# A helical binder on the strands and loops of a CHRD domain

The surface we are looking at is a patch of strands bearing lysine, arginine and histidine, bordered by glycine-rich loops. It belongs to a CHRD domain-containing protein from Acetobacteraceae, and an 84-residue minibinder lays two helices across it.

The target sequence: MLRRFPLLASLSVLAFGAGAVDAHAEIVRLHGRFVAEHGATEVVKGGVKATLDTSSDTLKYRIHYSGLSGAVMVAHLHGPADEGQDAGVLVPIPGPYVGHLKGTLTLTPDQVKDVLDGKTYVNLHTAEHKDGEARAQLVH

The starting binder: QEDEEEIEELMEYIQLIFEVGYQDINDDIDELMELIEKMMENPSEEIQEEVEEEMEMITINIENILQQLMEAFEKLFEKMKELQ

The predicted pose of the binder on its target:
Amino acid sequence: MLRRFPLLASLSVLAFGAGAVDAHAEIVRLHGRFVAEHGATEVVKGGVKATLDTSSDTLKYRIHYSGLSGAVMVAHLHGPADEGQDAGVLVPIPGPYVGHLKGTLTLTPDQVKDVLDGKTYVNLHTAEHKDGEARAQLVH
Amino acid sequence: QEDEEEIEELMEYIQLIFEVGYQDINDDIDELMELIEKMMENPSEEIQEEVEEEMEMITINIENILQQLMEAFEKLFEKMKELQ
Repeated sequence: MLRRFPLLASLSVLAFGAGAVDAHAEIVRLHGRFVAEHGATEVVKGGVKATLDTSSDTLKYRIHYSGLSGAVMVAHLHGPADEGQDAGVLVPIPGPYVGHLKGTLTLTPDQVKDVLDGKTYVNLHTAEHKDGEARAQLVH
Repeated sequence: QEDEEEIEELMEYIQLIFEVGYQDINDDIDELMELIEKMMENPSEEIQEEVEEEMEMITINIENILQQLMEAFEKLFEKMKELQ
């Protein structure tokens, strides 16, 4: 009938203080190695190094890769998803897809959260694997 | 004609690979040089790992550029054979 809710409310307030302060002033380094996806059998090498700046909501990235079945046709940041799960496109990664890829993506606040939660991945699409040939989950 | 346009596009693509690849390798080497200077001034396991990672990235990028060049030249060679 009655009520333990006052104690739970107090504990909830204490539990939430640490993360928000860090997110406003933090440079977060992220990385991921490419693994094959969608039945690809090529031995892909490489990965992504990225830096998330939470003061400007920007993701600066360097992507290196070799051993794909052919030329990269399209690349994306996807999410939210855990490893082994597919998700929709969050942000396209522009070409030309020659050499390594580098640039800066501007993210929405929700996309920043997805990156911080480890729920985003970069993938590379080829003619042989239009659904994606290689993916790299971005983690701390 | 159509074959001439395709050959010109392949040649432009080959030139793009060379131009981009040269710039990418130079940029990567500049980064590696900065990391090595930092390591020499203030050695640490962290900076040594960064140096090793950068060296690995450069190697992988070189492999990618060579693969792209080899594939583009193979396509050009096949097109040149079709003209005969």

All structures and changes in binding here come from computation, with none measured. Each design carries edits to the parent, the best binder so far.

## Along the strands and the neighbouring loops

We begin with glutamate 31 to alanine, where the glutamate only grazes target Arg62. Predicted affinity is essentially unchanged, and the parent stays. Alanine makes no lasting contact, so that glancing touch probably matters little.

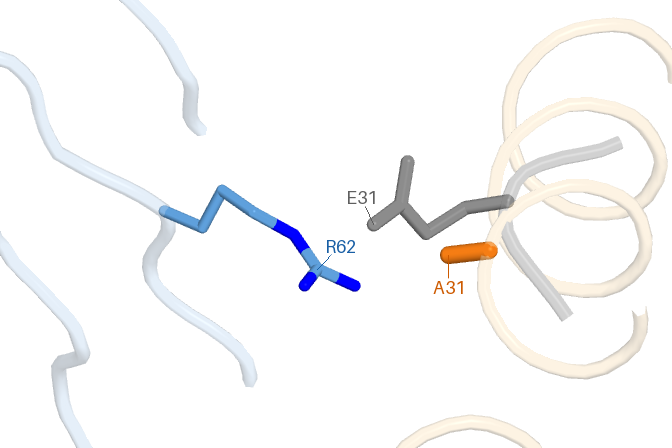
Glutamate 31 to alanine beside Arg62, with the old side chain gray, the new one orange and target residues blue. Throughout, dashed lines are the polar contacts of just the one model drawn; a bond that most other predictions lack is treated as absent in the text.

Next come isoleucine 17 to valine and isoleucine 60 to leucine. Ile17, in the first helix, rests on target Val98; Ile60, in the second, lies against target Lys45, Gly46, His64 and Tyr65. The pair is expected to reduce affinity and is dropped. Valine still reaches Val98, but leucine keeps only Lys45, making position 60 the suspect.

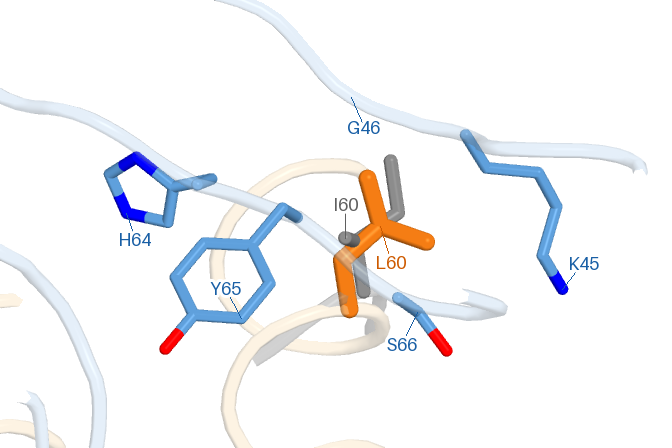
Isoleucine 60 to leucine, with target Lys45, Gly46, His64, Tyr65 and Ser66.

Now take aspartate 27 to glutamate with methionine 57 to leucine. The aspartate forms a salt bridge with target Lys102, and the methionine sits against target Lys49 and His64. Predicted affinity increases, and this design becomes the parent. Glutamate keeps the bridge, while leucine touches only His64. The contacts offer no clear explanation, though both new residues suit a helix well.

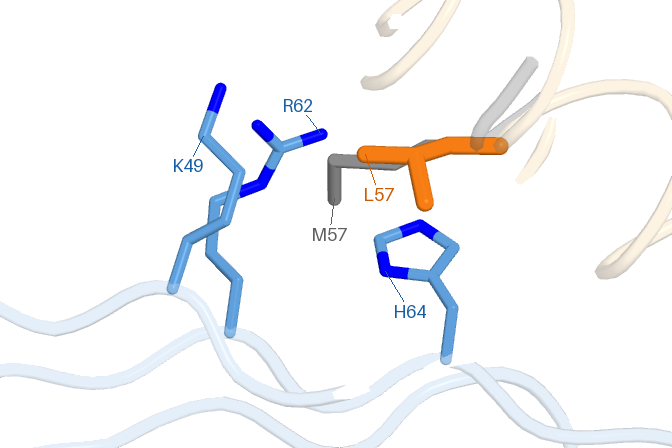
Methionine 57 to leucine, with target Lys49, Arg62 and His64.

The following design combines aspartate 28 to leucine and leucine 57 to lysine. Asp28 pairs with target Arg62 and hydrogen-bonds to target His64, which Leu57 also touches. Predicted affinity decreases sharply, so neither edit is kept. No reliable binding arrangement emerges. Removing an acid and adding a base may be too much beside these positively charged strands.

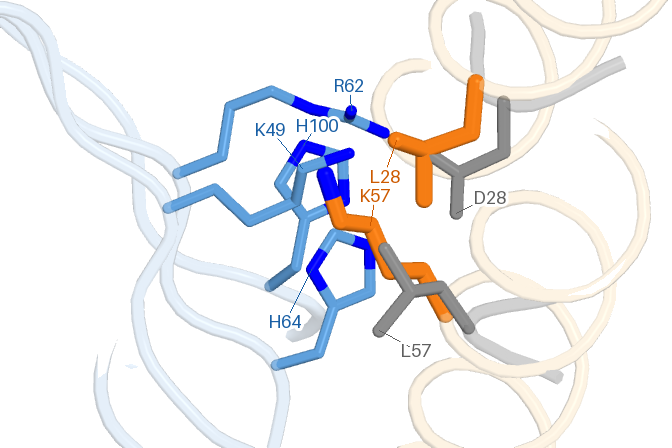
Aspartate 28 to leucine and leucine 57 to lysine, laid onto the parent's pose, with target Lys49, Arg62, His64 and His100.

Consider valine 20 to proline with glutamate 53 to aspartate. Val20 contacts target Val98, and Glu53 makes a salt bridge to target Lys49. Together they are predicted to be very harmful and are discarded. The binder cannot be placed with confidence. Proline likely disrupts the first helix, although the shorter acid could contribute.

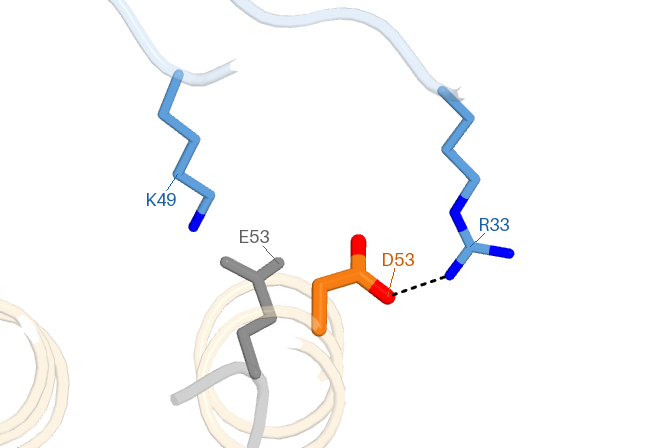
Glutamate 53 to aspartate, with target Arg33 and Lys49.

Here is isoleucine 60 to leucine alone, at the residue spanning target Lys45, Gly46, His64 and Tyr65. The edit is expected to reduce affinity, and isoleucine stays. Again leucine retains only Lys45. The two are isomers, so shape seems to matter: branching close to the backbone apparently fits this spot better.

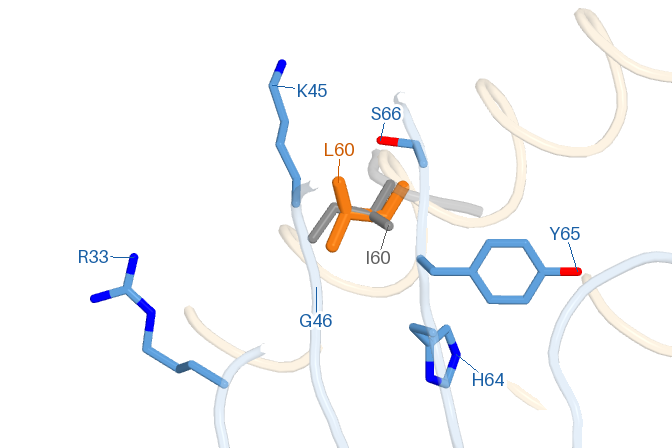
Isoleucine 60 to leucine, with target Arg33, Lys45, Gly46, His64, Tyr65 and Ser66.

## Around the target's two histidines and Val98

We turn to aspartate 24 to isoleucine and leucine 57 to threonine. Asp24 hydrogen-bonds to both backbone and side chain of target His100, while Leu57 leans on target His64. Predicted affinity decreases steeply, and we keep the parent. There is no trustworthy structure to inspect. Isoleucine's side chain cannot hydrogen-bond and threonine offers less nonpolar surface, so either could be responsible.

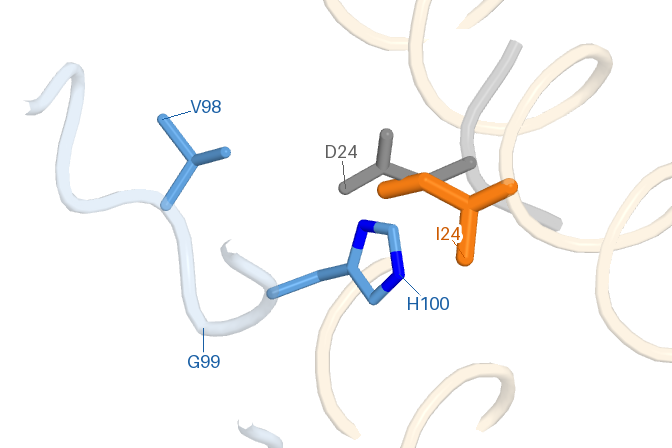
Aspartate 24 to isoleucine, with target Val98, Gly99 and His100.

What about tyrosine 13 to phenylalanine with glutamate 56 to glutamine? The tyrosine brushes target Val98, and the glutamate pairs with target Arg33. The combination is predicted to be harmless, but without a gain it is left behind. Phenylalanine settles against Val98 and the salt bridge disappears; these effects may be small or may cancel.

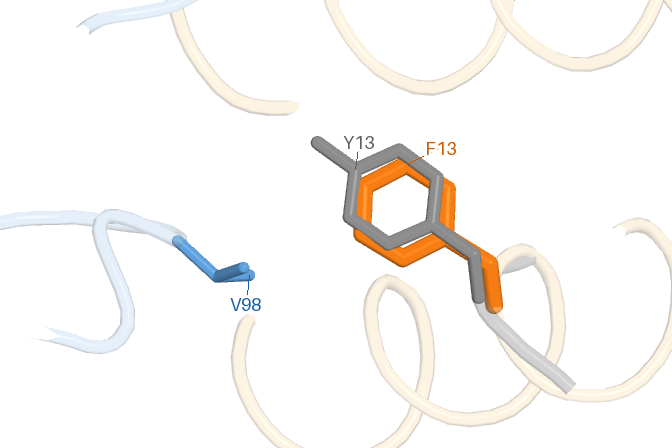
Tyrosine 13 to phenylalanine, with target Val98.

Then we have leucine 16 to lysine and aspartate 28 to phenylalanine. Leu16 scarcely reaches target Val98, while Asp28 engages target Arg62 and His64. Predicted affinity holds level, as does our choice of parent. Lysine remains marginal, and phenylalanine lies against target His64 and His100. Its ring may compensate for the lost polar contacts, so an acid here does not seem essential.

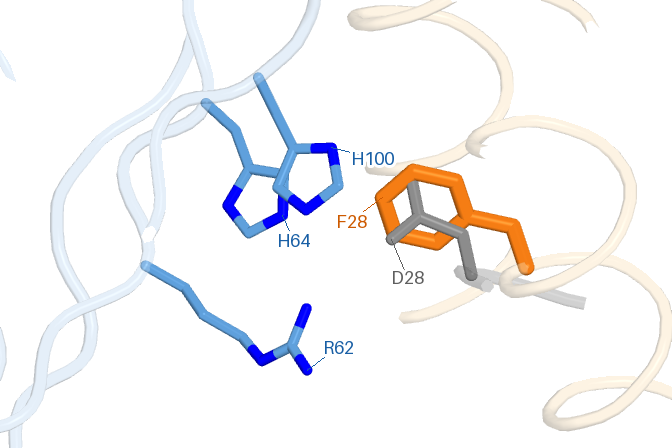
Aspartate 28 to phenylalanine, with target Arg62, His64 and His100.

Another design pairs isoleucine 17 to valine, over target Val98, with asparagine 64 to phenylalanine. Binder Asn64 touches target Tyr65 and Ser66 and hydrogen-bonds to the target backbone at Gly99. This is expected to reduce affinity greatly and is set aside. Valine now only skims Val98. The ring finds contacts, but the Gly99 bond goes, as do those from binder Asn61, Glu63 and Gln67. Its bulk probably pushes the helix out of register.

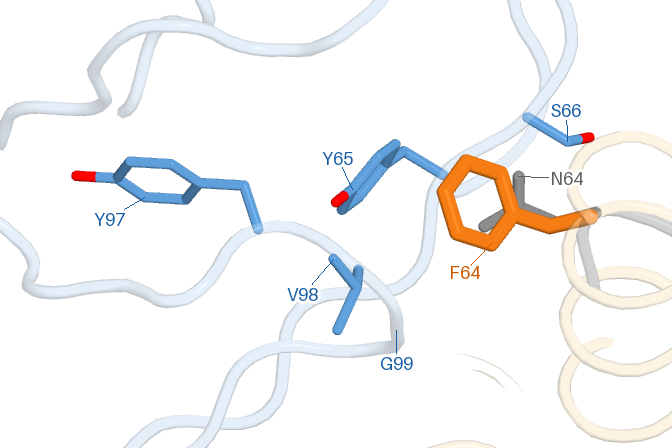
Asparagine 64 to phenylalanine, the old binder laid onto the new pose, with target Tyr65, Ser66 and Tyr97 to Gly99.

## From the rim to the His100 loop

At the rim we try glutamate 56 to methionine and glutamate 71 to aspartate. The former glutamate bridges to target Arg33; the latter grazes target Ser69 to Ala71. No real change in affinity is predicted, and the parent stands. Neither replacement holds a contact, again suggesting that the Arg33 bridge is dispensable.

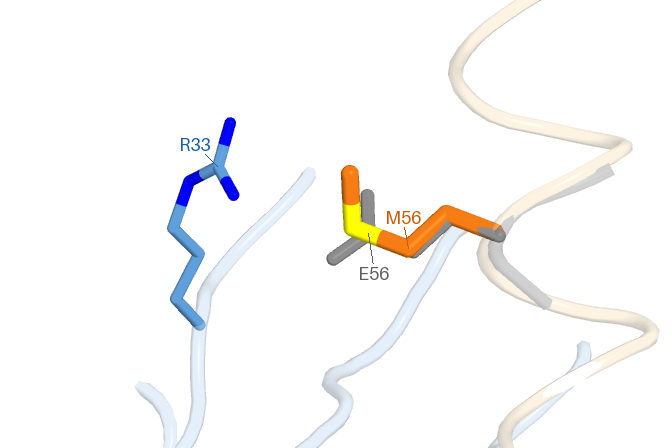
Glutamate 56 to methionine, with target Arg33.

Now come glutamate 49 to phenylalanine and glutamine 68 to leucine. Binder Glu49 has no stable partner on the target, while Gln68 hydrogen-bonds to the target backbone at Tyr97 and Gly99. The design is expected to enhance affinity, and both edits carry forward. Phenylalanine stays clear of the target, and leucine nestles against target Ala71 and Val98. That nonpolar fit is the likelier cause, though neither edit is tested alone.

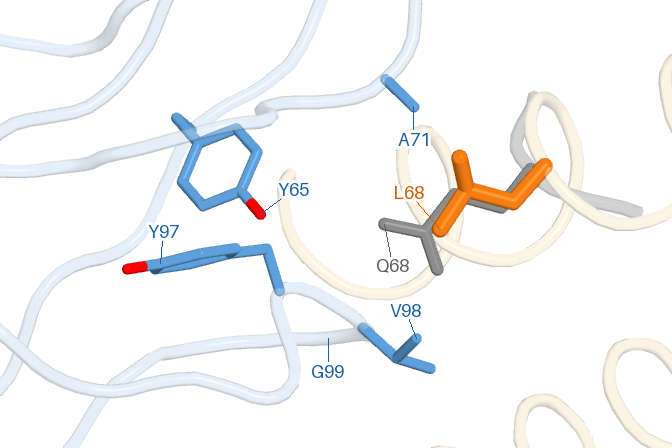
Glutamine 68 to leucine, with target Tyr65, Ala71, Tyr97, Val98 and Gly99.

Next is aspartate 24 to serine. In this parent, the aspartate lies against target Gly99 and His100 and hydrogen-bonds to the His100 backbone. Predicted affinity increases substantially, giving us a new parent. Serine bonds to both backbone and side chain of His100. Binder Glu27 and Asp28 also gain contacts with that histidine, and binder Val20 reaches target Pro96. A small hydroxyl side chain plausibly lets the helix seat more snugly.

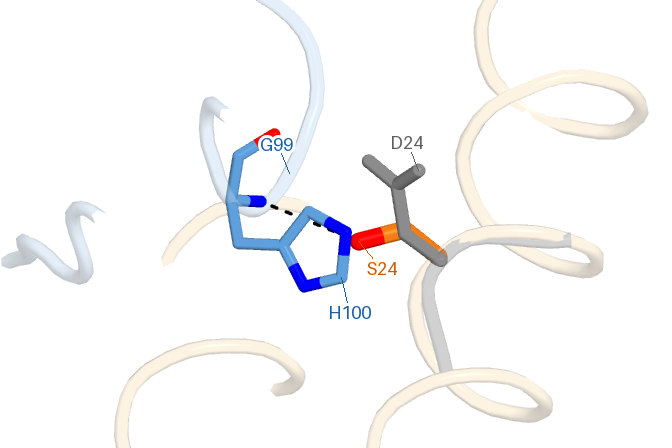
Aspartate 24 to serine, the old binder laid onto the new pose, with target Gly99 and His100.

We revisit isoleucine 17 to valine, alone, at its contact with target Val98. It is predicted to be harmless but no better, so isoleucine remains. Valine keeps the contact, suggesting that the earlier designs containing it suffered mainly from their other edits.

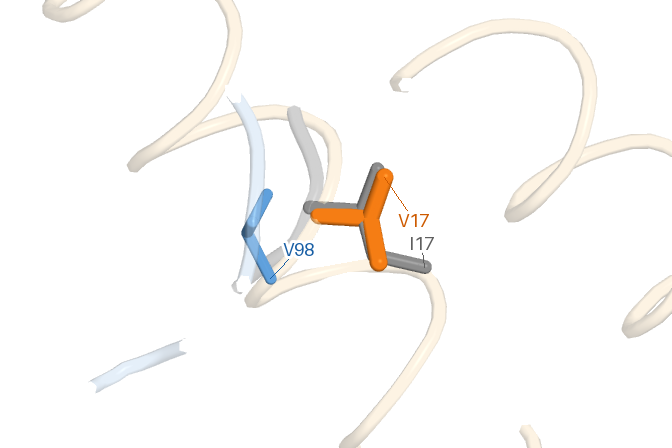
Isoleucine 17 to valine, with target Val98.

## Near Arg62 and beyond the interface

Take proline 43 to glycine, in a binder loop without target contacts, with glutamate 54 to glutamine, at a salt bridge to target Arg62. Predicted affinity hardly moves, and neither is adopted. Neither new residue engages the target. Binder Asp28 still pairs with Arg62, perhaps making a second acid redundant.

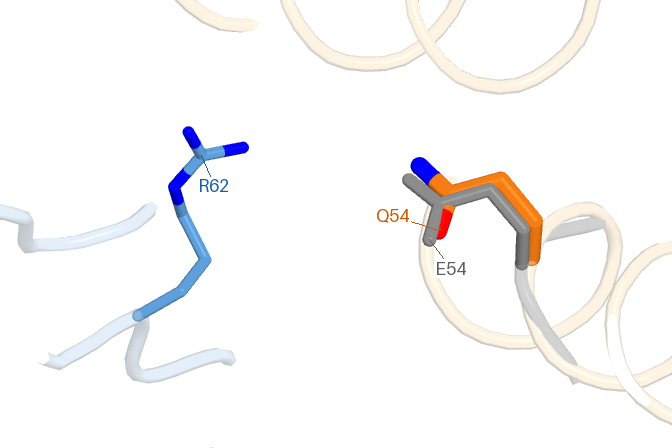
Glutamate 54 to glutamine, with target Arg62.

Now we make aspartate 28 to threonine and asparagine 61 to threonine. Asp28 engages target Arg62, His64 and His100; Asn61 touches target His64 and Gly99 and bonds to the His100 backbone. The edits are predicted to be harmful and are not kept. Thr28 retains only a hydrogen bond to His64, Thr61 only contact with Gly99, and binder Glu27 loses target Lys102. The thinner network probably explains this, though we cannot divide the blame.

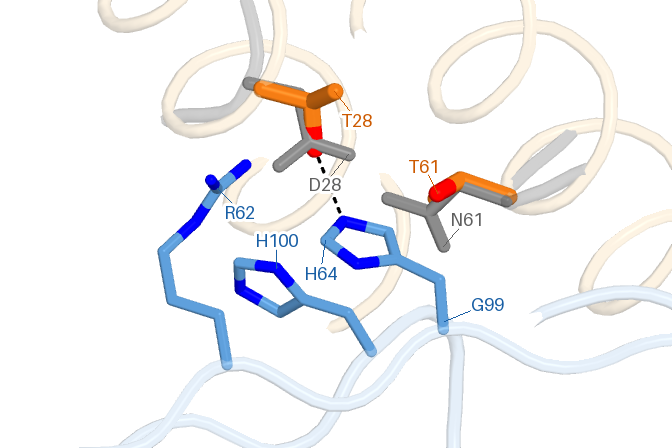
Aspartate 28 to threonine and asparagine 61 to threonine, with target Arg62, His64, Gly99 and His100.

Consider glutamate 19 to threonine and phenylalanine 77 to leucine, where neither residue holds on to the target. Predicted affinity stays about the same, and the parent is retained. The replacements make no lasting contact either, which fits that result.

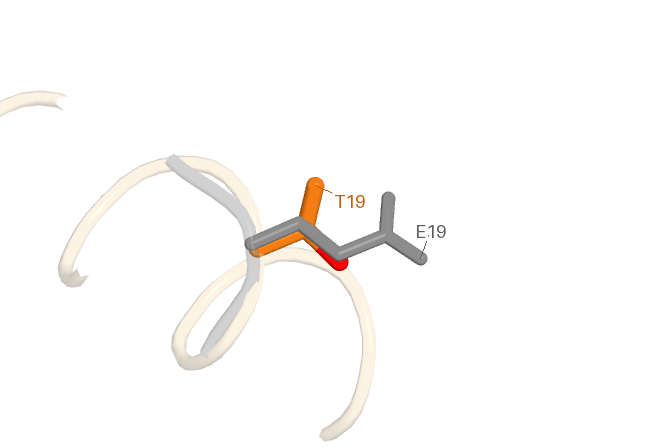
Glutamate 19 to threonine, with no target residue close enough to draw.

## What this surface asks of a binder

The best design carries Ser24, Glu27, Phe49, Leu57 and Leu68. Its interface is confidently modelled, and its predicted affinity is far above that of the start.

Its sequence: QEDEEEIEELMEYIQLIFEVGYQSINEDIDELMELIEKMMENPSEEIQFEVEEEMELITINIENILQLLMEAFEKLFEKMKELQ

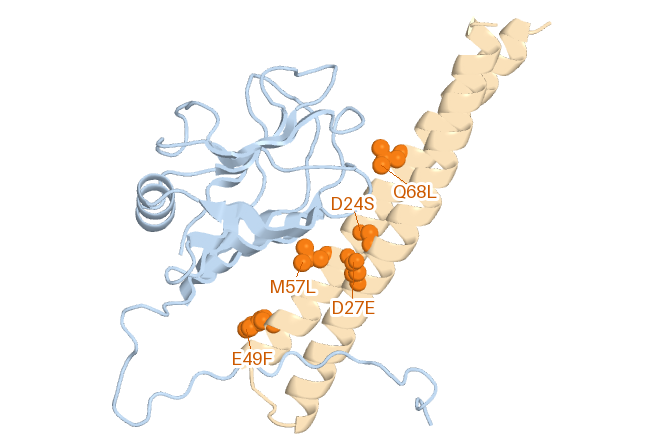
The final complex, target pale blue and binder pale orange, with side chains that differ from the start as orange spheres.

The predictions favor a small hydrogen-bonding residue at binder position 24, facing target His100, and isoleucine at 60, across target Lys45, Gly46, His64 and Tyr65. With less certainty, since these positions change only in pairs, they favor leucine at 57 against target His64, leucine at 68 against target Ala71 and Val98, and asparagines at 61 and 64 to meet the target's loop backbone. Binder Ile17 and Val20 supply nonpolar cover for Val98.

Acids at binder positions 27 and 28 complement target Lys102 and Arg62, though phenylalanine is tolerated at 28, and the salt bridges from 54 and 56 appear optional. The modelled results argue against leucine at 60 and, more tentatively, against proline within the first helix, a bulky ring at 64, isoleucine at 24, and lysine or threonine at 57.